# Designing a nanobody against a Sel1 repeat family protein

Target, a Sel1 repeat family protein from Spirochaetota: MDKRVILFFLIPMFLFGGDLDDRKNSALKEADKYFQKKNWLKLLETAKNLSSWGEKEALKKVLDQAILLVMAKESEAGAYQLSTLYFKNGDLKNSLYWEKTAERIALKKKKNWKKS

Starting nanobody, numbered sequentially: QVQLQESGGGLVQAGGSLRLSCAASGSIFDFYRIGWYRQAPGKLRELVAAIRFRGGTNYADSVKGRFTISRDNAKNTVYLQMNSLKAEDTAVYYCNAKQYDWKGRVSYWGQGTQVTVSS

Computed backbone of the complex, before any changes:
């Protein structure tokens, strides 16, 4: 087995993995900041980045934070974005739940607008 | 700004087929529903077919079994395959995409593409 081939394969993986860890750790720090500021929109943008990077454990942590803010705000846009993130990550039950939640929130707001 | 680019319209003989395309400027996953409406002269705009983010589809009764909506996620494009075309399918076909934003529900429309079915 060629040492150059093994070294080439291992070196890119380590450098890429280390670069991913720096990016992941920065995103987790930003997520904590956005959570404390109750900024669900930026928090979900952070979750989208973690999802696109395949960072499943970090994504789960940030999604749990985002759920709290989305429900407190009753944001149908936030609920829909939760649905898409669960779908892209293979969680079809939560994807359906949050799609229905987005629809329910949007319908509630339409009904309340007519009453006012 | 969201842009929807329709293509694939034209003149076709009755019984023929066309495929319409709607290319979105961003990810189609940003829209909870994308679909096609049509409007013939002197008629109201009507829903033809729609596809939801999770893949569920809905069709007007007049096109069921003849039209199929589908998507290509990598190309951010939604398709309408129209088979067994009839004269009554003649209309301008519009792509429509629906999004939740921070202000509520919003819709985006393409400029339309003409489909003409000759006898």
């Amino acid at each position: 087995m060629d040492k150059r081939v093994i070294l080439f394969f291992l070196i890119p993986m380590f450098l890429f993995g280390g670069d991913l860890d720096d990016r992941k750790n920065s995103a987790l720090k930003e997520a904590d900041k956005y959570f404390q500021k109750k900024n669900w929109l930026k928090l979900l943008e952070t979750a989208k980045n973690l999802s696109s990077w395949g960072e499943k454990e970090a994504l789960k942590k940030v999604l749990d934070q985002a759920i709290l803010l989305v429900m407190a705000k009753e944001s149908e846009a936030g609920a829909y974005q939760l649905s898409t993130l669960y779908f892209k990550n293979g969680d079809l039950k939560n994807s359906l739940y949050w799609e229905k939640t987005a629809e329910r929130i949007a319908l509630k707001k339409k009904k309340n607008w007519k009453k006012s | 700004q969201v842009q929807l680019q329709e293509s694939g319209g034209g003149l076709v003989q009755a019984g023929g087929s066309l495929r319409l395309s709607c290319a979105a400027s961003g990810s189609i996953f940003d829209f909870y529903r994308i679909g096609w409406y049509r409007q013939a002269p002197g008629k109201l705009r009507e829903l033809v077919a729609a596809i939801r983010f999770r893949g569920g589809t809905n069709y007007a009764d007049s096109v069921k079994g003849r039209f199929t909506i589908s998507r290509d996620n990598a190309k951010n494009t939604v398709y309408l395959q129209m088979n067994s075309l009839k004269a009554e399918d003649t209309a301008v076909y519009y792509c429509n995409a629906k999004q939740y934003d921070w202000k509520g529900r919003v819709s985006y429309w393409g400029q339309g593409t003409q489909v003409t079915v000759s006898s």

Every structure and binding effect described here is computed rather than measured.

## Design 1: F29T, R54N

Q: Binder Phe29 touches target Lys88 and hydrogen-bonds through its backbone to Tyr80. Binder Arg54 meets target Phe87, Ser95 and Leu96 and salt-bridges Glu99. How do F29T and R54N compare with the start?

A: They are predicted to impair binding greatly. No reliable pose emerges, perhaps because two large contacting side chains shrink together.

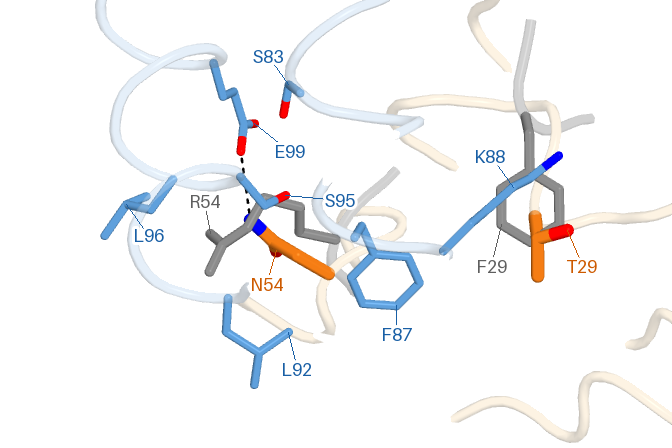
R54N and F29T near target Phe87, Lys88 and Glu99, with old side chains gray, new ones orange and target residues blue. Only one of the repeated predictions is pictured each time, with dashes for its possible hydrogen bonds; a bond that most other predictions lack is treated as absent in the text.

## Design 2: R52H, F53N, Y100A

Q: Binder Arg52 salt-bridges target Glu103, while binder Phe53 and Tyr100 both touch target Tyr80. What follows from R52H, F53N and Y100A?

A: The trio is predicted to be strongly deleterious. Placement becomes uncertain, plausibly from losing a charge and two aromatic rings.

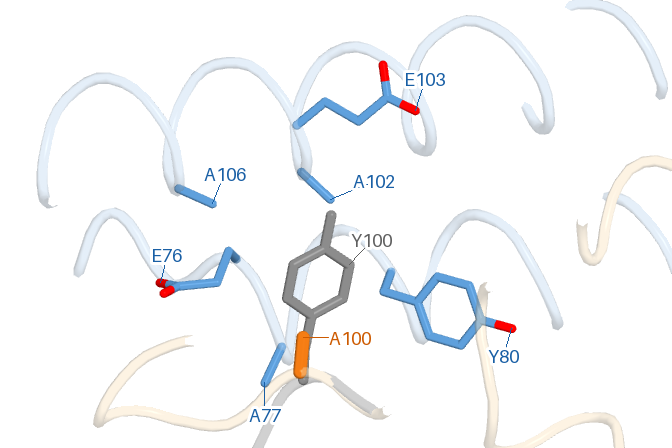
Y100A, overlaid on the earlier pose, near target Glu76, Ala77 and Tyr80.

## Design 3: F29T, R52Y, F53L

Q: Binder Phe29 touches target Lys88, Arg52 pairs with target Glu103, and Phe53 lies against target Tyr80, Thr84 and Phe87. How do F29T, R52Y and F53L fare?

A: Predicted binding is severely impaired, with no dependable pose. Tyrosine cannot form the salt bridge, but no substitution is isolated.

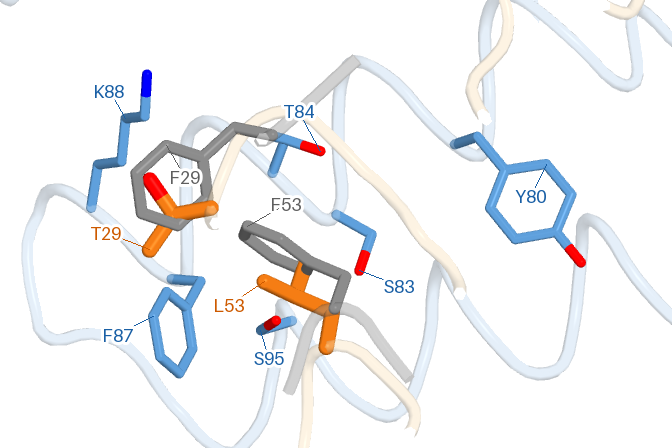
F53L and F29T near target Thr84, Phe87 and Lys88.

## Design 4: Y32F, R54G

Q: Binder Tyr32 rests on target Tyr80, and binder Arg54 bonds to target Ser95 and Glu99. What do Y32F and R54G do?

A: The predicted effect is strongly deleterious, and the pose is unresolved. Glycine removes every side-chain contact at 54, although the missing Tyr32 hydroxyl may also matter.

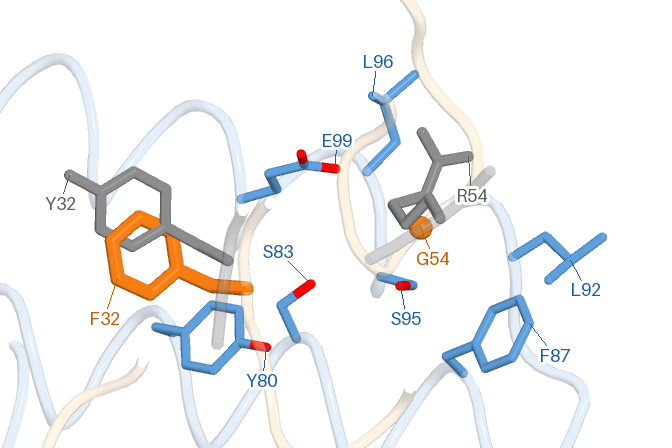
R54G and Y32F near target Tyr80, Ser95 and Glu99.

## Design 5: R52S, F53L, R54N

Q: In the binder's CDR2 loop, Arg52 and Arg54 pair with target Glu103 and Glu99, while Phe53 touches target Tyr80, Thr84 and Phe87. What about R52S, F53L and R54N?

A: Together they are predicted to improve binding, giving a new running best. The pose shifts. Ser52, Asn54 and the backbone at 53 and 54 hydrogen-bond to target Glu99. Asn54 also bonds to target Ser95, and Leu53 touches target Thr84 and Phe87.

Binder Asp30 gains a salt bridge to target Lys88, while the backbone bonds from binder Phe29 and Phe31 to target Tyr80 disappear. Smaller side chains may let the loop sit closer. F53L and R54N each appeared in a deleterious combination earlier, so context evidently matters.

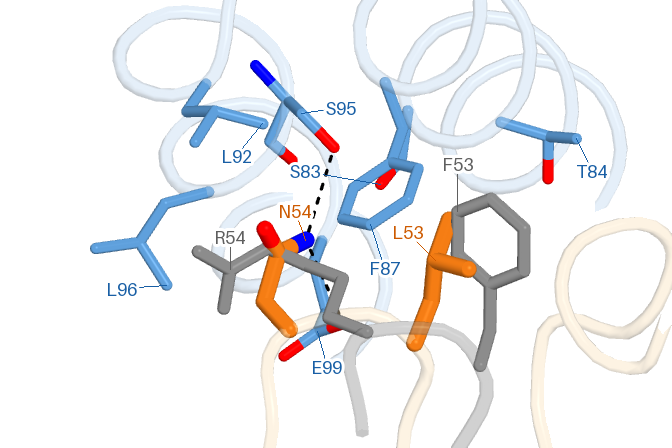
R54N and F53L near target Phe87, Ser95 and Glu99.

## Design 6: D30V

Q: Binder Asp30 now salt-bridges target Lys88. What does D30V change?

A: This substitution alone is predicted to impair binding sharply. No credible pose remains, suggesting that the charge pair, which valine cannot make, anchors CDR1.

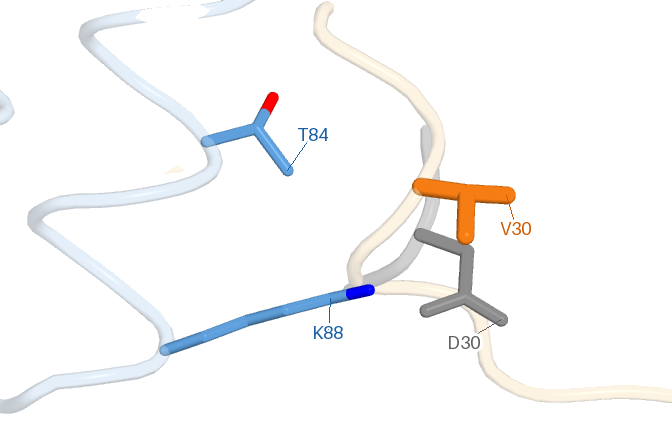
D30V near target Thr84 and Lys88.

## Design 7: F29R, Y100F

Q: Binder Phe29 now touches target Phe87, and binder Tyr100 touches target Ala77 and Tyr80. How do F29R and Y100F compare?

A: The pair is predicted to be deleterious. Both positions keep their partners and Phe100 adds target Gln81, but binder Leu53 loses its backbone bond to target Glu99. That loss may explain the decline.

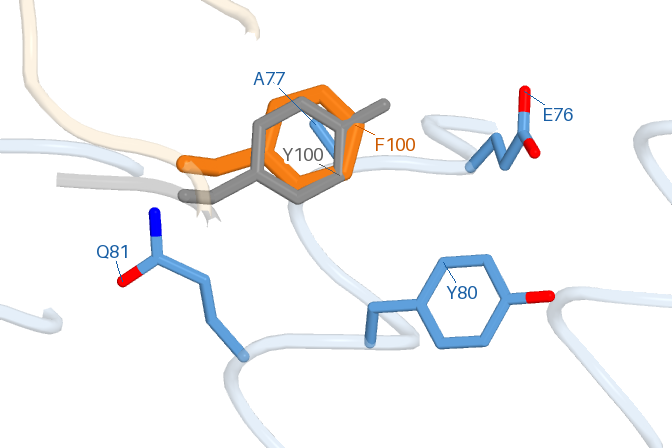
Y100F near target Ala77, Tyr80 and Gln81.

## Design 8: Y32F, L53W, Y100P

Q: Binder Tyr32 and Tyr100 contact target Tyr80, and binder Leu53 sits against target Thr84 and Phe87. What comes of Y32F, L53W and Y100P?

A: A large impairment is predicted, without a trustworthy pose. Tryptophan may crowd the helix, and proline may distort CDR3.

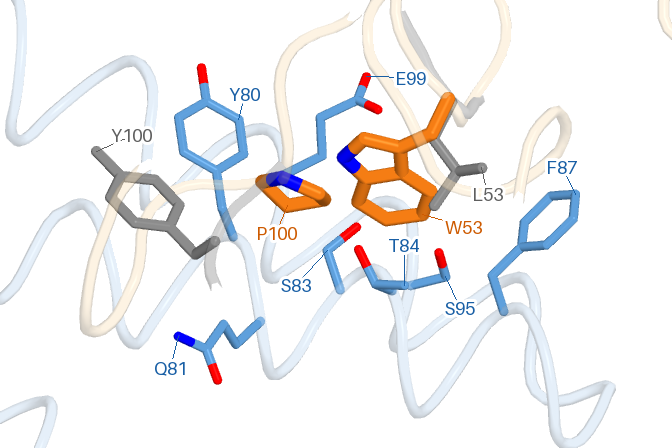
L53W and Y100P, overlaid on the earlier pose, near target Tyr80, Thr84 and Phe87.

## Design 9: F29M, Y32F, L53Y

Q: Binder Phe29 and Leu53 share target Phe87, while binder Tyr32 meets target Tyr80. What happens with F29M, Y32F and L53Y?

A: They are predicted to be highly deleterious, leaving placement uncertain. As in design 8, a bulky residue at 53 accompanies Y32F, so either could be responsible.

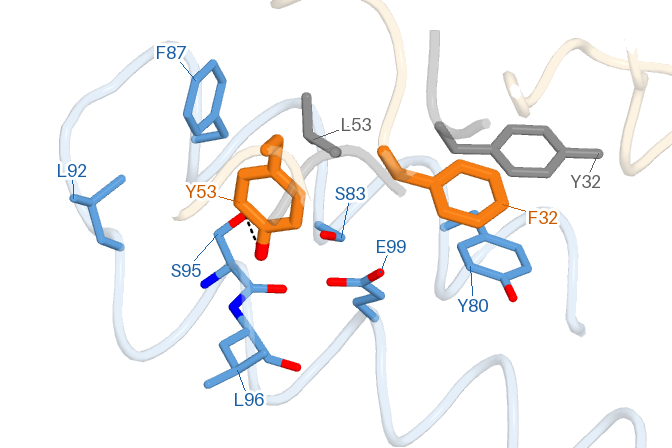
L53Y and Y32F near target Tyr80 and Phe87.

## Design 10: G56R

Q: Binder Gly56, in CDR2, has no consistent target contact. What does G56R do?

A: It is predicted to improve binding greatly and joins the running best. Arg56 salt-bridges target Glu99 and Glu103 and lies along Lys100. Its long, positive side chain seems well suited to two acids one helical turn apart.

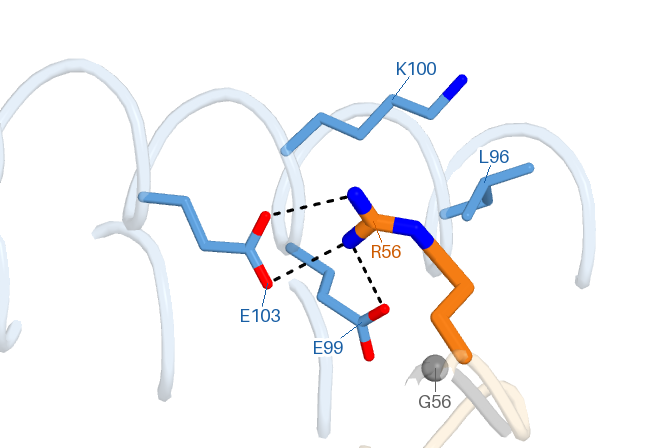
G56R near target Glu99, Lys100 and Glu103.

## Design 11: N54E

Q: Binder Asn54 hydrogen-bonds to target Ser95 and Glu99 and touches Leu96. How does N54E fare?

A: The prediction is strongly deleterious, with no settled pose. Glutamate lacks asparagine's side-chain hydrogen-bond donor and probably repels target Glu99.

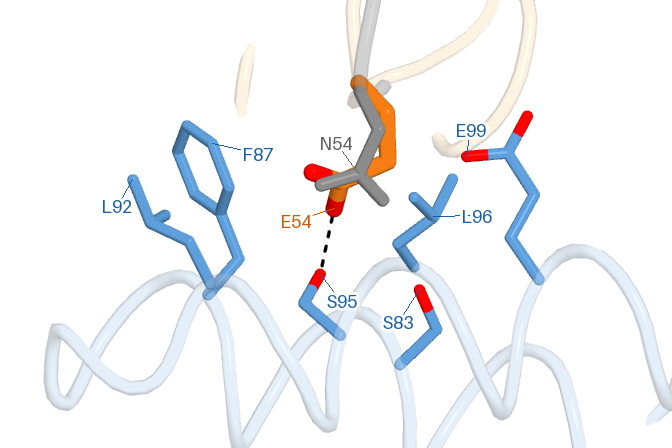
N54E near target Ser95, Leu96 and Glu99.

## Design 12: N54H

Q: Binder Asn54 bonds to target Glu99 and to both the side chain and backbone of Ser95. What about N54H?

A: Histidine is predicted to impair binding, though less than glutamate. It still bonds to target Ser95, reaches Phe87 and bonds to the Leu96 backbone. However, the bonds from this side chain to Glu99 and the Ser95 backbone vanish, suggesting that the compact amide fits better.

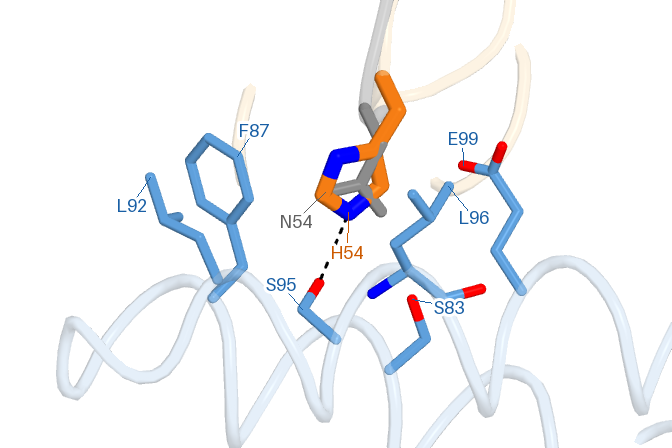
N54H near target Phe87, Ser95, Leu96 and Glu99.

## Design 13: R56K

Q: Binder Arg56 bridges target Glu99 and Glu103 and touches Lys100. What is the effect of R56K?

A: Binding is predicted to be greatly impaired. Lys56 retains only target Glu103, and binder Leu53 loses its backbone bond to target Glu99. Charge alone seems insufficient: arginine's broad guanidinium group can span two carboxylates more readily than lysine's amine.

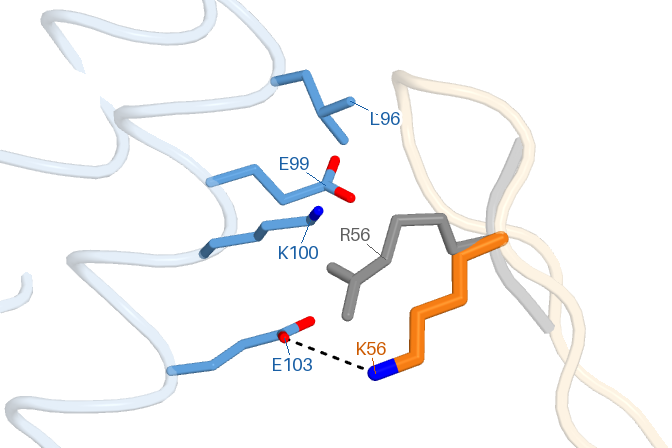
R56K near target Glu99, Lys100 and Glu103.

## Design 14: D30Q, R56K

Q: Binder Asp30 pairs with target Lys88, and binder Arg56 with target Glu99 and Glu103. How do D30Q and R56K compare with the running best?

A: They are predicted to be severely deleterious, and no reliable pose forms. R56K alone kept a pose, so neutralizing Asp30 probably adds to the damage.

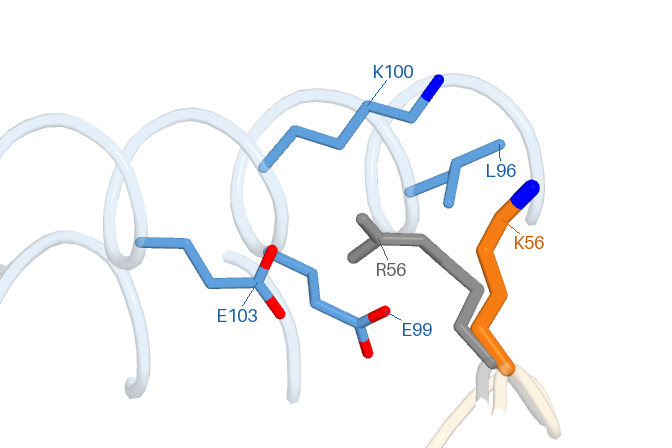
R56K, overlaid on the earlier pose, near target Glu99 and Glu103.

## Design 15: S52A, N54E, Y100Q

Q: Binder Ser52 and Asn54 hydrogen-bond to target Glu99, while binder Tyr100 touches target Glu76, Ala77, Tyr80 and Gln81. What follows from S52A, N54E and Y100Q?

A: Predicted binding is heavily impaired, and placement is unclear. N54E did this alone, so little can be inferred about the other two.

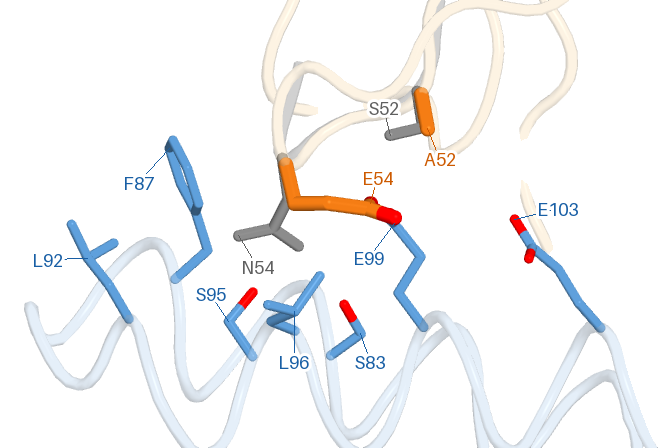
N54E and S52A, overlaid on the earlier pose, near target Ser95 and Glu99.

## Design 16: F29T, Q99R

Q: Binder Phe29 touches target Phe87, while binder Gln99, in CDR3, has no lasting target contact. What do F29T and Q99R do?

A: The pair is predicted to be beneficial and is carried forward. Thr29 keeps target Phe87 and adds a hydrogen bond to Lys88, whereas binder Arg99 makes no persistent contact. The new bond may help, but neither substitution is isolated. F29T also appeared in deleterious designs 1 and 3, with different CDR2 residues.

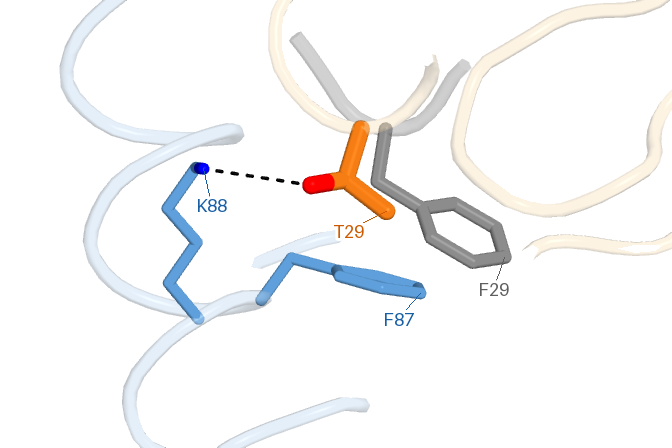
F29T near target Phe87 and Lys88.

## The final design

Design 16 is the overall best: QVQLQESGGGLVQAGGSLRLSCAASGSITDFYRIGWYRQAPGKLRELVAAISLNGRTNYADSVKGRFTISRDNAKNTVYLQMNSLKAEDTAVYYCNAKRYDWKGRVSYWGQGTQVTVSS

It carries F29T, R52S, F53L, R54N, G56R and Q99R. It is predicted to bind far better than the start, with a confidently modelled interface.

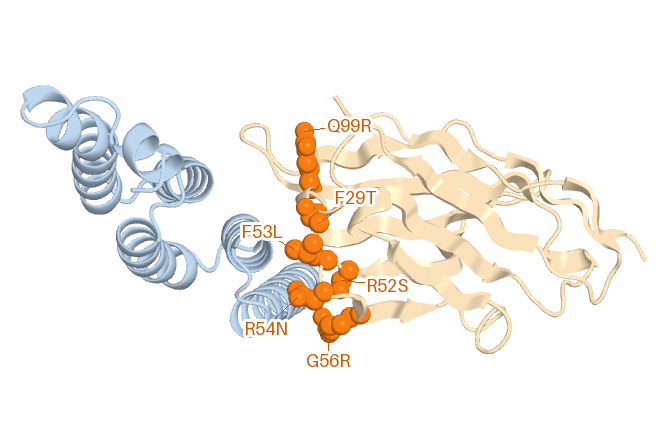
The final complex, with the target pale blue, the binder pale orange and side chains differing from the start as orange spheres.

## What this target wants

The predictions favor a CDR2 organized around target Glu99. Binder Arg56 spans Glu99 and Glu103, with small hydrogen-bond donors, Ser52 and Asn54, alongside it. Binder Leu53 supplies a medium-sized hydrophobic side chain for target Thr84 and Phe87.

In CDR1, they favor acidic Asp30 opposite target Lys88, with Thr29 offering a further hydrogen bond. Binder Tyr32 and Tyr100 cover target Tyr80, while binder Tyr100 and Arg105 engage target Glu76 through a hydrogen bond and a salt bridge, respectively.

Single substitutions argue against binder valine at 30, glutamate or histidine at 54, and lysine at 56. Large aromatics at 53 and replacements for either tyrosine also look unfavorable, though that evidence comes only from combinations.